# Mutations at the interface between an antibody Fv and a Woesebacteria RNA-binding protein

## The starting design

The starting design was an antibody Fv directed at an RNA-binding protein from Candidatus Woesebacteria, or possibly one domain of it. All structures and effects on binding described here were computed by a prediction model, and none was measured in the laboratory.

Target sequence: MKKLLEFLVKGILGSDNFKIAEESENGQGHFIISVPKEMVGLIIGKEGKTIKTIRNLLRVKATLEKVGVSVSVQEES

Starting Fv: VH: EVQLVESGGGLVKPGGSLKLSCAASGFTFSRYPMSWVRQSPEKRLEWVAEVDSNGSYTYYPDTLTGRFTISRDNAKNTLYLEMTSLRSEDTAMYYCASEIGVDEYWGQGTLVTVSA VL: DIVMTQSPSSLAVSVGEKVTMSCRSSQSLYQSDVDLNAVAWFQQKPGQSPKMLIYWASYRASGVPDRFTGSGSGTDFTLTISSVQAEDLAVYYCKQYVAPDTFGGGTKLEIK

Backbone model:
Amino acid sequence: MKKLLEFLVKGILGSDNFKIAEESENGQGHFIISVPKEMVGLIIGKEGKTIKTIRNLLRVKATLEKVGVSVSVQEES
Amino acid sequence: EVQLVESGGGLVKPGGSLKLSCAASGFTFSRYPMSWVRQSPEKRLEWVAEVDSNGSYTYYPDTLTGRFTISRDNAKNTLYLEMTSLRSEDTAMYYCASEIGVDEYWGQGTLVTVSA
Amino acid sequence: DIVMTQSPSSLAVSVGEKVTMSCRSSQSLYQSDVDLNAVAWFQQKPGQSPKMLIYWASYRASGVPDRFTGSGSGTDFTLTISSVQAEDLAVYYCKQYVAPDTFGGGTKLEIK
């Protein structure tokens, strides 16, 4: 799950300048994508399209593993 | 069990304002984005707004620009929709919704009627 | 915006009959990264809120009976109910989630 998300974010940003933290609770994974402020717009996309696409792709893998998944974005300080 | 309960709907005159609430329980609210979807009297469904899990980013369809504001209070497990400059075409049942796990959950809705 | 067009607008069938309804999109819903189509189907029974039946065009949501089957690709999608039951009286909506979500106009299923 985390490696898939790292691959997706690297492809979108074109760089390794991001961090992904993972939290887990009773089979539900939560991922926090930290990116520089200037890159937030690339991850979010117009009307949230890009972050929604990331969320949808993670849900395909979550479907196969029958677990919950969630993702949020924040600015790296 | 996941529960989403909307409130705050009612009758309002054109040009008026209304703030809707959605009380959430049965899941870790702060981990999931939340959305508002409305259903017209003609039964058409239309996405209205989305807010990310921590409340930092909000999204709206281009057609609703500037009149609606989505927000959330993660300490109270509550989602909000503030509507201003209401028009008769905003008359609808307003649902809150979220994709939790592989499923999508909807509340029961709260009715907003905009009429002179 | 991606326009979702459903047909027929309504139909009436007897219990036990097979039902097929259509959803067409103005743009392809295919997601090459996962080789799947970003389409969901929802059921709304009288007086109730919508409930998801199908996601990714063909995957059944939790608790959805096997008689519900989603199929299709690209711009053309189908929901099939193999043997309609009385409790299937509802309006059925398709939704795309390639772009900002948009819904079809619905297909009303009535039981004769």

Residues are numbered sequentially along each chain. Those labelled heavy or light belong to the antibody, and all others to the target.

The Fv lay across both strands and helices. At the strands, heavy Arg31 formed salt bridges with Glu23 and Glu25, heavy Tyr32 hydrogen-bonded to Gln28, and heavy Asn54 to the backbone of Val73. Heavy Tyr57 and Tyr59 covered a patch around Val40 and Ile44. Along the helical face, light Asp101 paired with Lys52, heavy Glu50 with Arg55 and heavy Glu99 with Arg59, while light Val34, Leu36 and Trp56 gathered around Val60.

Each design was made from, and compared with, the best so far, termed the baseline.

## Light D101Y

Predicted affinity fell sharply with light D101Y. This CDR-L3 aspartate had formed a salt bridge with Lys52, and with tyrosine the complex could not be modelled confidently. The lost charge, the added bulk or both may have been responsible.

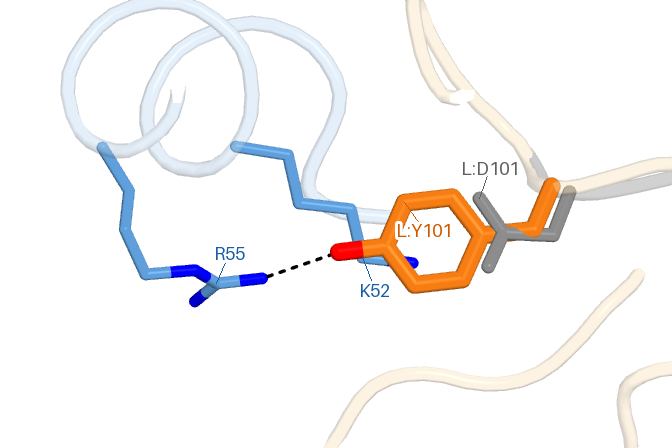
Light D101Y with target Lys52 and Arg55; in all close-ups the old side chain is gray, the new one orange and target residues blue. Each close-up shows one of several predicted models, with close polar atoms joined by dashes; some don't hold up in repeat predictions, and the text doesn't count them.

## Heavy Y32H

Heavy Y32H, in CDR-H1, left predicted binding unchanged. The tyrosine had hydrogen-bonded to Gln28 and rested against Ser70, whereas the shorter histidine made no consistent contact, suggesting that these interactions were dispensable. Lys52 also switched its salt bridge from light Asp101 to heavy Glu50, and so kept an acidic partner.

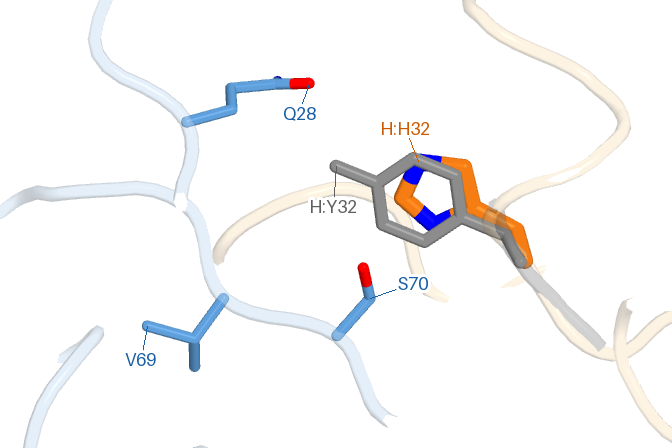
Heavy Y32H beside target Gln28, Val69 and Ser70.

## Heavy Y57G/Y59F/V102I

The heavy Y57G/Y59F/V102I design scored below the baseline and had no reliable modelled placement. In CDR-H2, Tyr57 had covered Val40 and Ile44, and Tyr59 had lain over Ile44, Glu47 and Gly48. Heavy Val102, in CDR-H3, had contacted Arg59 and Thr63. Removing an entire ring from a hydrophobic patch was the most drastic change, though its effect was not isolated.

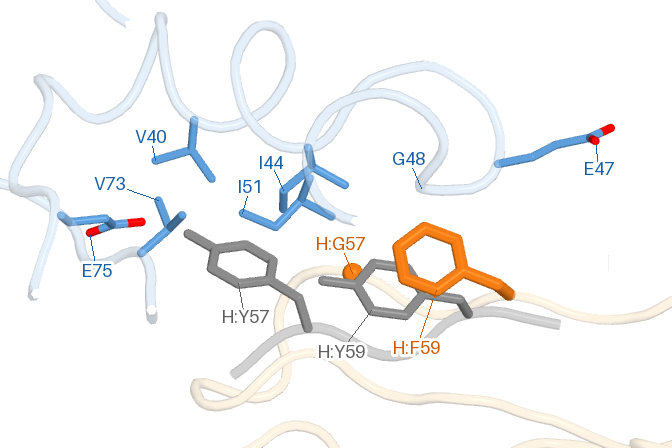
Heavy Y57G/Y59F with target residues including Val40, Ile44, Glu47 and Gly48.

## Light Q31L

Light Q31L made no appreciable difference to predicted affinity. The CDR-L1 glutamine had only grazed Thr53, and leucine found no lasting partner, as befits a peripheral position. Elsewhere, light Trp56 gained a hydrogen bond to Thr63, while heavy Gly101 and Val102 lost their backbone bonds to Arg59.

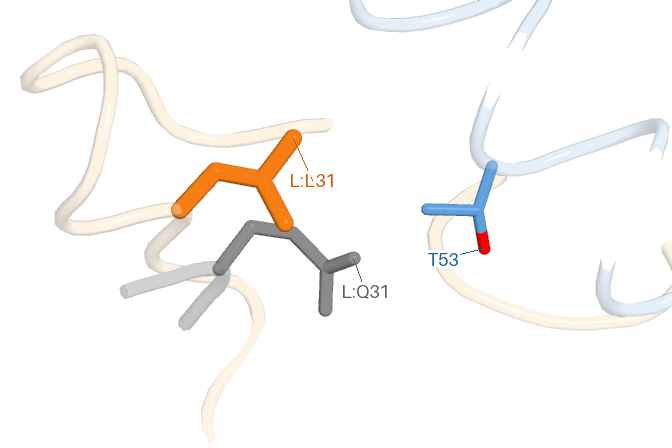
Light Q31L near target Thr53.

## Light Y59F

With light Y59F, in CDR-L2, the design scored level with the baseline. The tyrosine had made no persistent contact, while phenylalanine settled against Thr63. This small nonpolar contact apparently added little.

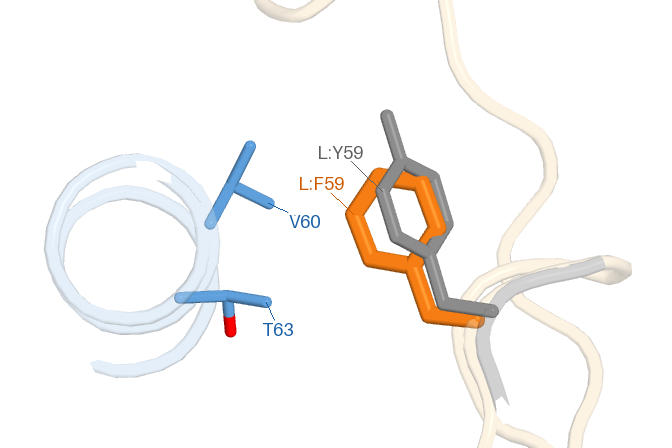
Light Y59F with target Val60 and Thr63.

## Heavy S53P/I100V and light A99S

Predicted binding was unchanged by heavy S53P/I100V with light A99S. In CDR-H2, proline packed against Ser72, which serine had only brushed. Light Ser99 in CDR-L3 made firmer contact with Lys49 than alanine had, and heavy position 100 in CDR-H3 still lacked a steady partner. New salt bridges joined heavy Glu50 to Lys52 and heavy Asp52 to Arg55. The contacts did not explain the absence of a gain.

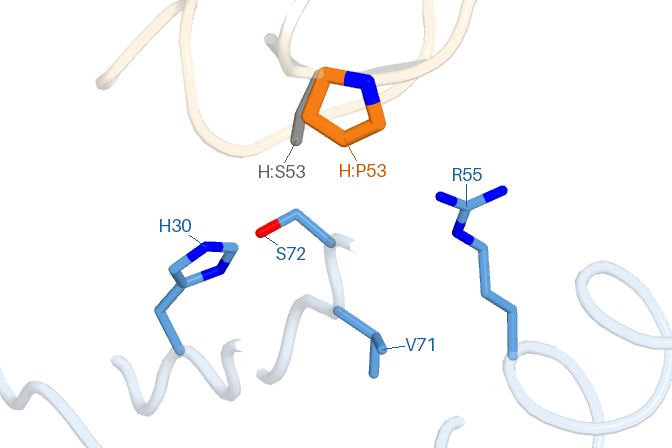
Heavy S53P with target His30, Arg55, Val71 and Ser72.

## Light A38F

Light A38F raised predicted affinity markedly and became the baseline. The CDR-L1 alanine had made no regular contact, but the phenyl ring reached Asn56 on the helical face, probably filling a gap. Light Trp56 shifted from Asn56 to Thr63, and light Ala99 and Pro100 closed on Lys49. The gain came despite the loss of backbone hydrogen bonds from heavy Gly101 and Val102 to Arg59.

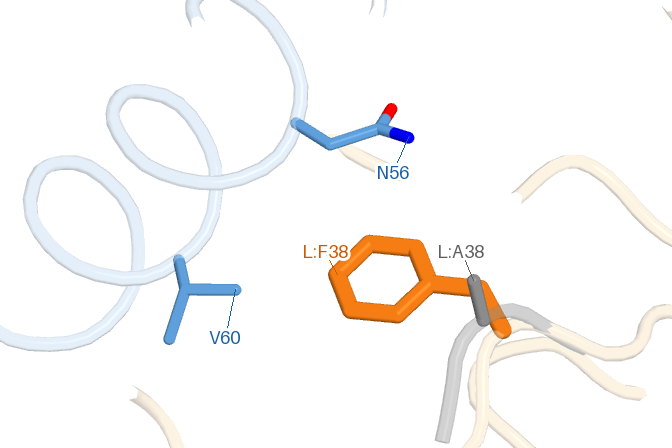
Light A38F with target Asn56 and Val60.

## Heavy D52Y

Heavy D52Y scored far below the new baseline. The CDR-H2 aspartate had sat loosely near Arg55 and Val73; tyrosine packed against Ile51, Ser72 and Val73 and hydrogen-bonded to the Val71 backbone. However, Arg55 exchanged heavy Glu50 for heavy Glu99, and heavy Asp62 lost its bonds to Lys46 and Glu47. Despite its extra contacts, the ring seems to have disturbed the surrounding polar network while removing a negative charge beside Arg55.

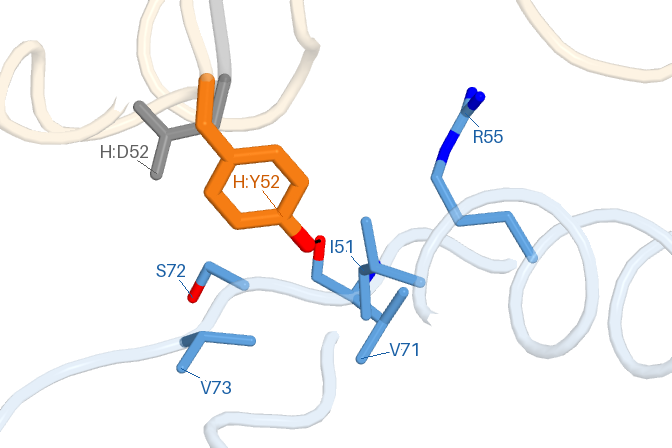
Heavy D52Y among target Ile51, Arg55, Val71, Ser72 and Val73.

## Light D33G/V34A/F38S

Predicted binding was greatly reduced by light D33G/V34A/F38S, and the model gave no trustworthy arrangement. In CDR-L1, Asp33 had skimmed Leu57, Val34 had packed against Leu57 and Val60, and Phe38 against Asn56. Shrinking all three presumably stripped this loop of much of its fit to the helix.

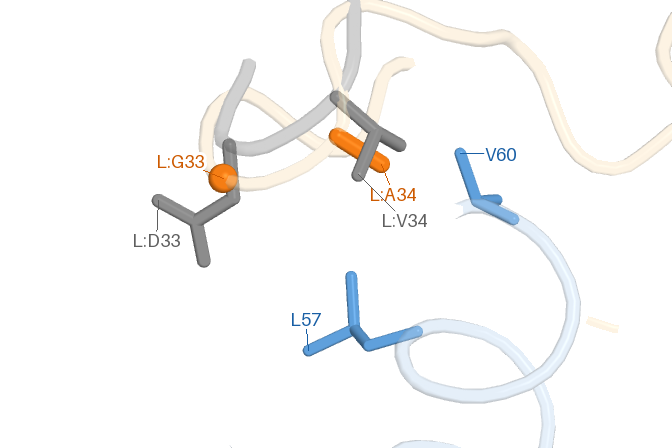
Light D33G/V34A near target Leu57 and Val60.

## Heavy S53P

On its own, heavy S53P improved predicted binding and was carried forward. Proline again replaced serine's glancing contacts with packing against Ser72, and may have stiffened CDR-H2, although heavy Glu50 lost its salt bridge with Arg55. The earlier neutral design had carried two other mutations and lacked light Phe38, and either difference could have hidden the benefit.

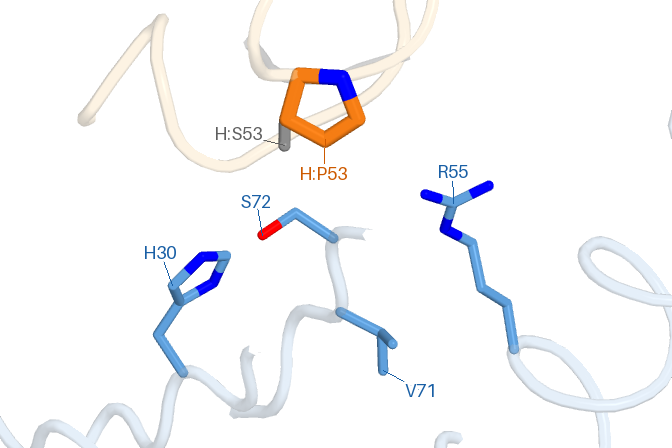
Heavy S53P beside target His30, Arg55, Val71 and Ser72.

## Heavy Y32F/Y59P and light F38M

Combining heavy Y32F/Y59P with light F38M caused a steep fall in predicted affinity. Heavy Phe32 could not hydrogen-bond to Gln28, heavy Pro59 kept Glu47 and Gly48 but lost Ile44, and light Met38 scarcely reached Asn56 and Val60. Since histidine had been tolerated at heavy position 32, the other two lost rings were the likelier causes.

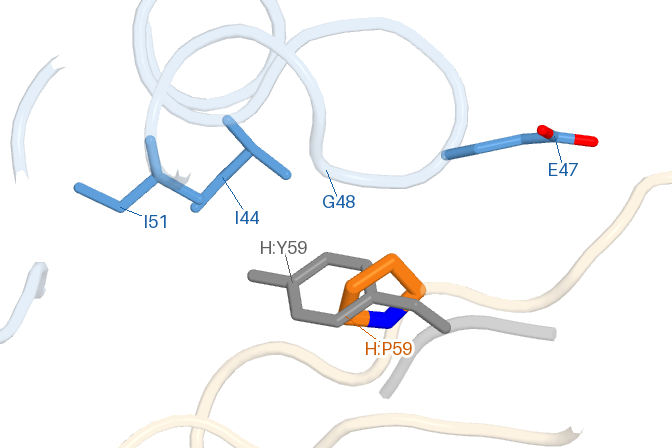
Heavy Y59P with target Ile44, Glu47, Gly48 and Ile51.

## Heavy R31K/E99D and light V34I

Heavy R31K/E99D with light V34I scored far below the baseline. Heavy Lys31 retained the contacts with Glu25 and His30 and added a backbone hydrogen bond to Ser70. Heavy Asp99 still paired with Arg59, and light Ile34 still packed against Leu57 and Val60. The preserved contacts offered no explanation for the predicted loss from these conservative mutations.

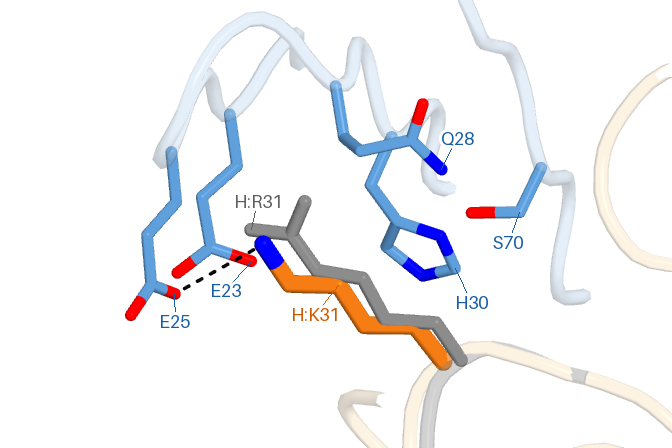
Heavy R31K with target Glu23, Glu25, Gln28, His30 and Ser70.

## Heavy R31Y

Predicted affinity held steady with heavy R31Y. The CDR-H1 salt bridge to Glu25 disappeared, but the ring lay across Glu25, Gln28 and His30, with backbone-mediated hydrogen bonds to Glu25 and Ser70. Broader packing apparently compensated for the lost charge. The baseline was retained.

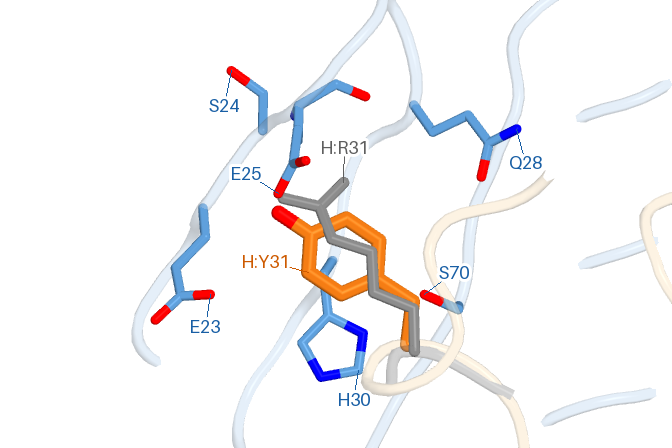
Heavy R31Y near target Glu25, Gln28, His30 and Ser70.

## Heavy R31Y/S56K and light P100R

Heavy R31Y/S56K with light P100R scored above the baseline and replaced it. Heavy Tyr31 spread over Glu25, Gln28, Gly29 and His30. In CDR-H2, heavy Lys56 formed a salt bridge with Glu75, where serine had had no stable partner. In CDR-L3, light Arg100 gave up proline's contact with Lys49 but paired with Glu47. As R31Y alone had been neutral, the new charge pairs plausibly supplied the gain, though neither was tested separately.

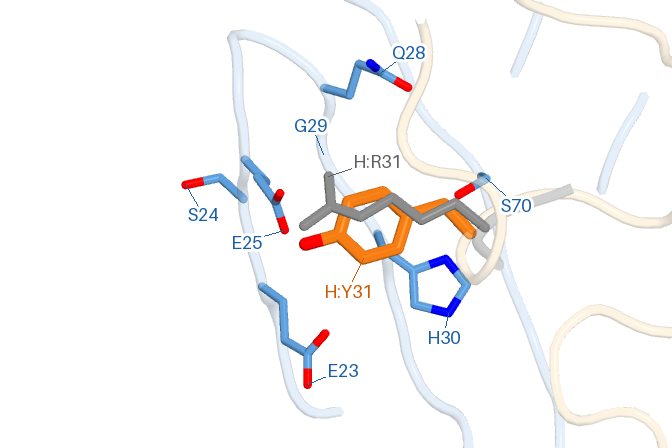
Heavy R31Y with target residues including Glu25, Gln28, Gly29, His30 and Ser70.

## Heavy Y31K/P53S and light R100D

Predicted affinity fell a long way with heavy Y31K/P53S and light R100D. Heavy Lys31 restored the Glu25 salt bridge but covered less surface, and heavy Ser53 loosened the packing against His30 and Ser72. Light Asp100 paired with Lys49, yet placed a negative charge beside Glu47. Both repulsion and weaker packing could have contributed.

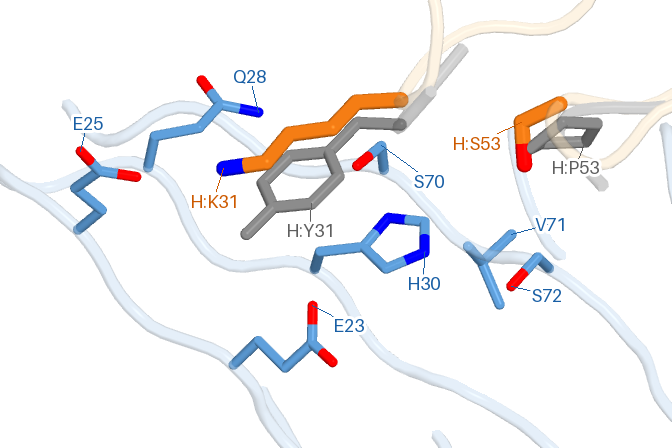
Heavy Y31K/P53S with target residues including Glu25, His30, Ser70 and Ser72.

## Heavy D52Y/K56I and light W56L

The design carrying heavy D52Y/K56I and light W56L scored much lower than the baseline, and its binding mode was uncertain. It removed the charges that had paired heavy Asp52 with Arg55 and heavy Lys56 with Glu75, along with the CDR-L2 ring covering Val60 and Thr63. D52Y had already been damaging alone, so the cost of the other mutations remained unknown.

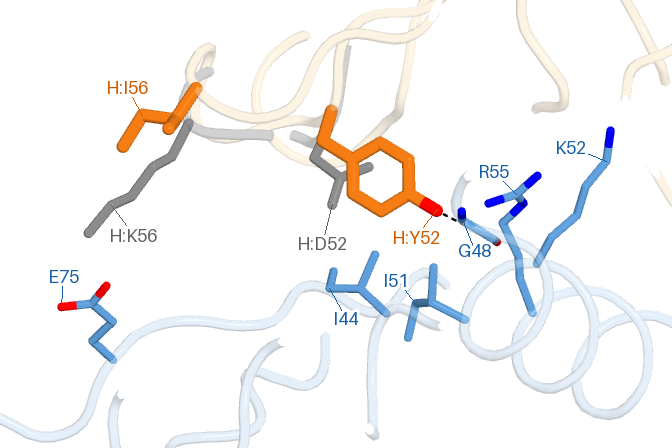
Heavy D52Y/K56I with target residues including Ile51, Arg55 and Glu75.

## Heavy V102A

Heavy V102A had little effect on predicted binding. Valine had packed against Thr63, whereas alanine only skirted Arg59 and Thr63. This CDR-H3 side chain therefore seemed to contribute little.

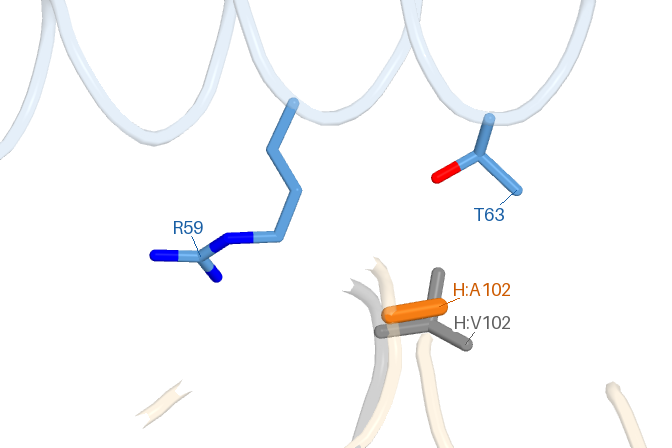
Heavy V102A beside target Arg59 and Thr63.

## Light D33L

Light D33L also scored about the same as the baseline. Leucine packed against Leu57, which aspartate had merely approached, but the better hydrophobic match brought no predicted gain, perhaps because it lay at the rim.

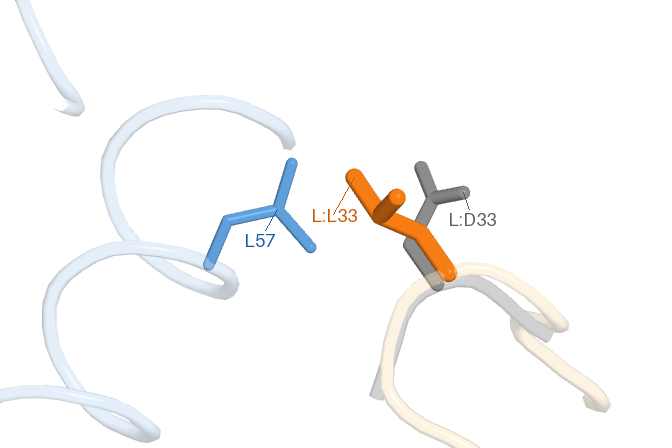
Light D33L next to target Leu57.

## The final design

The best design carried heavy R31Y/S53P/S56K and light A38F/P100R. It scored far above the starting Fv in predicted binding, and its interface was modelled with confidence.

Final Fv: VH: EVQLVESGGGLVKPGGSLKLSCAASGFTFSYYPMSWVRQSPEKRLEWVAEVDPNGKYTYYPDTLTGRFTISRDNAKNTLYLEMTSLRSEDTAMYYCASEIGVDEYWGQGTLVTVSA VL: DIVMTQSPSSLAVSVGEKVTMSCRSSQSLYQSDVDLNFVAWFQQKPGQSPKMLIYWASYRASGVPDRFTGSGSGTDFTLTISSVQAEDLAVYYCKQYVARDTFGGGTKLEIK

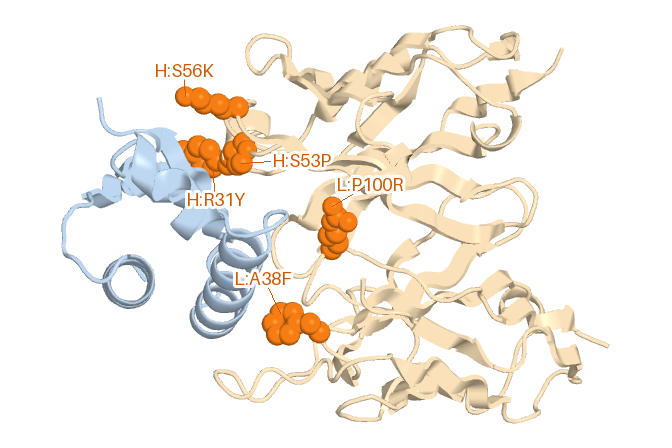
The final complex, with the target pale blue, the Fv pale orange and side chains that differ from the start as orange spheres.

## What the target wants from a binder

The predictions favored close packing on the helical face, above all phenylalanine at light position 38 against Asn56, with light Val34, Leu36 and Trp56 retained around Leu57 and Val60. At the strands, they favored proline at heavy position 53 against Ser72, while heavy position 31 accepted arginine or tyrosine. Heavy Tyr57 and Tyr59 appeared worth keeping over Val40 and Ile44, although they were changed only in combinations.

The favored charges mirrored the target's own: light Asp101, heavy Asp52 and heavy Glu99 faced Lys52, Arg55 and Arg59, while heavy Lys56 and light Arg100 faced Glu75 and Glu47.

The clearest changes to avoid were tyrosines at light position 101 and heavy position 52. Designs that shrank the CDR-L1 side chains or added another acid beside Glu47 also fared poorly, with less certain attribution. Extra nonpolar contact from light positions 33 and 59 brought no predicted benefit.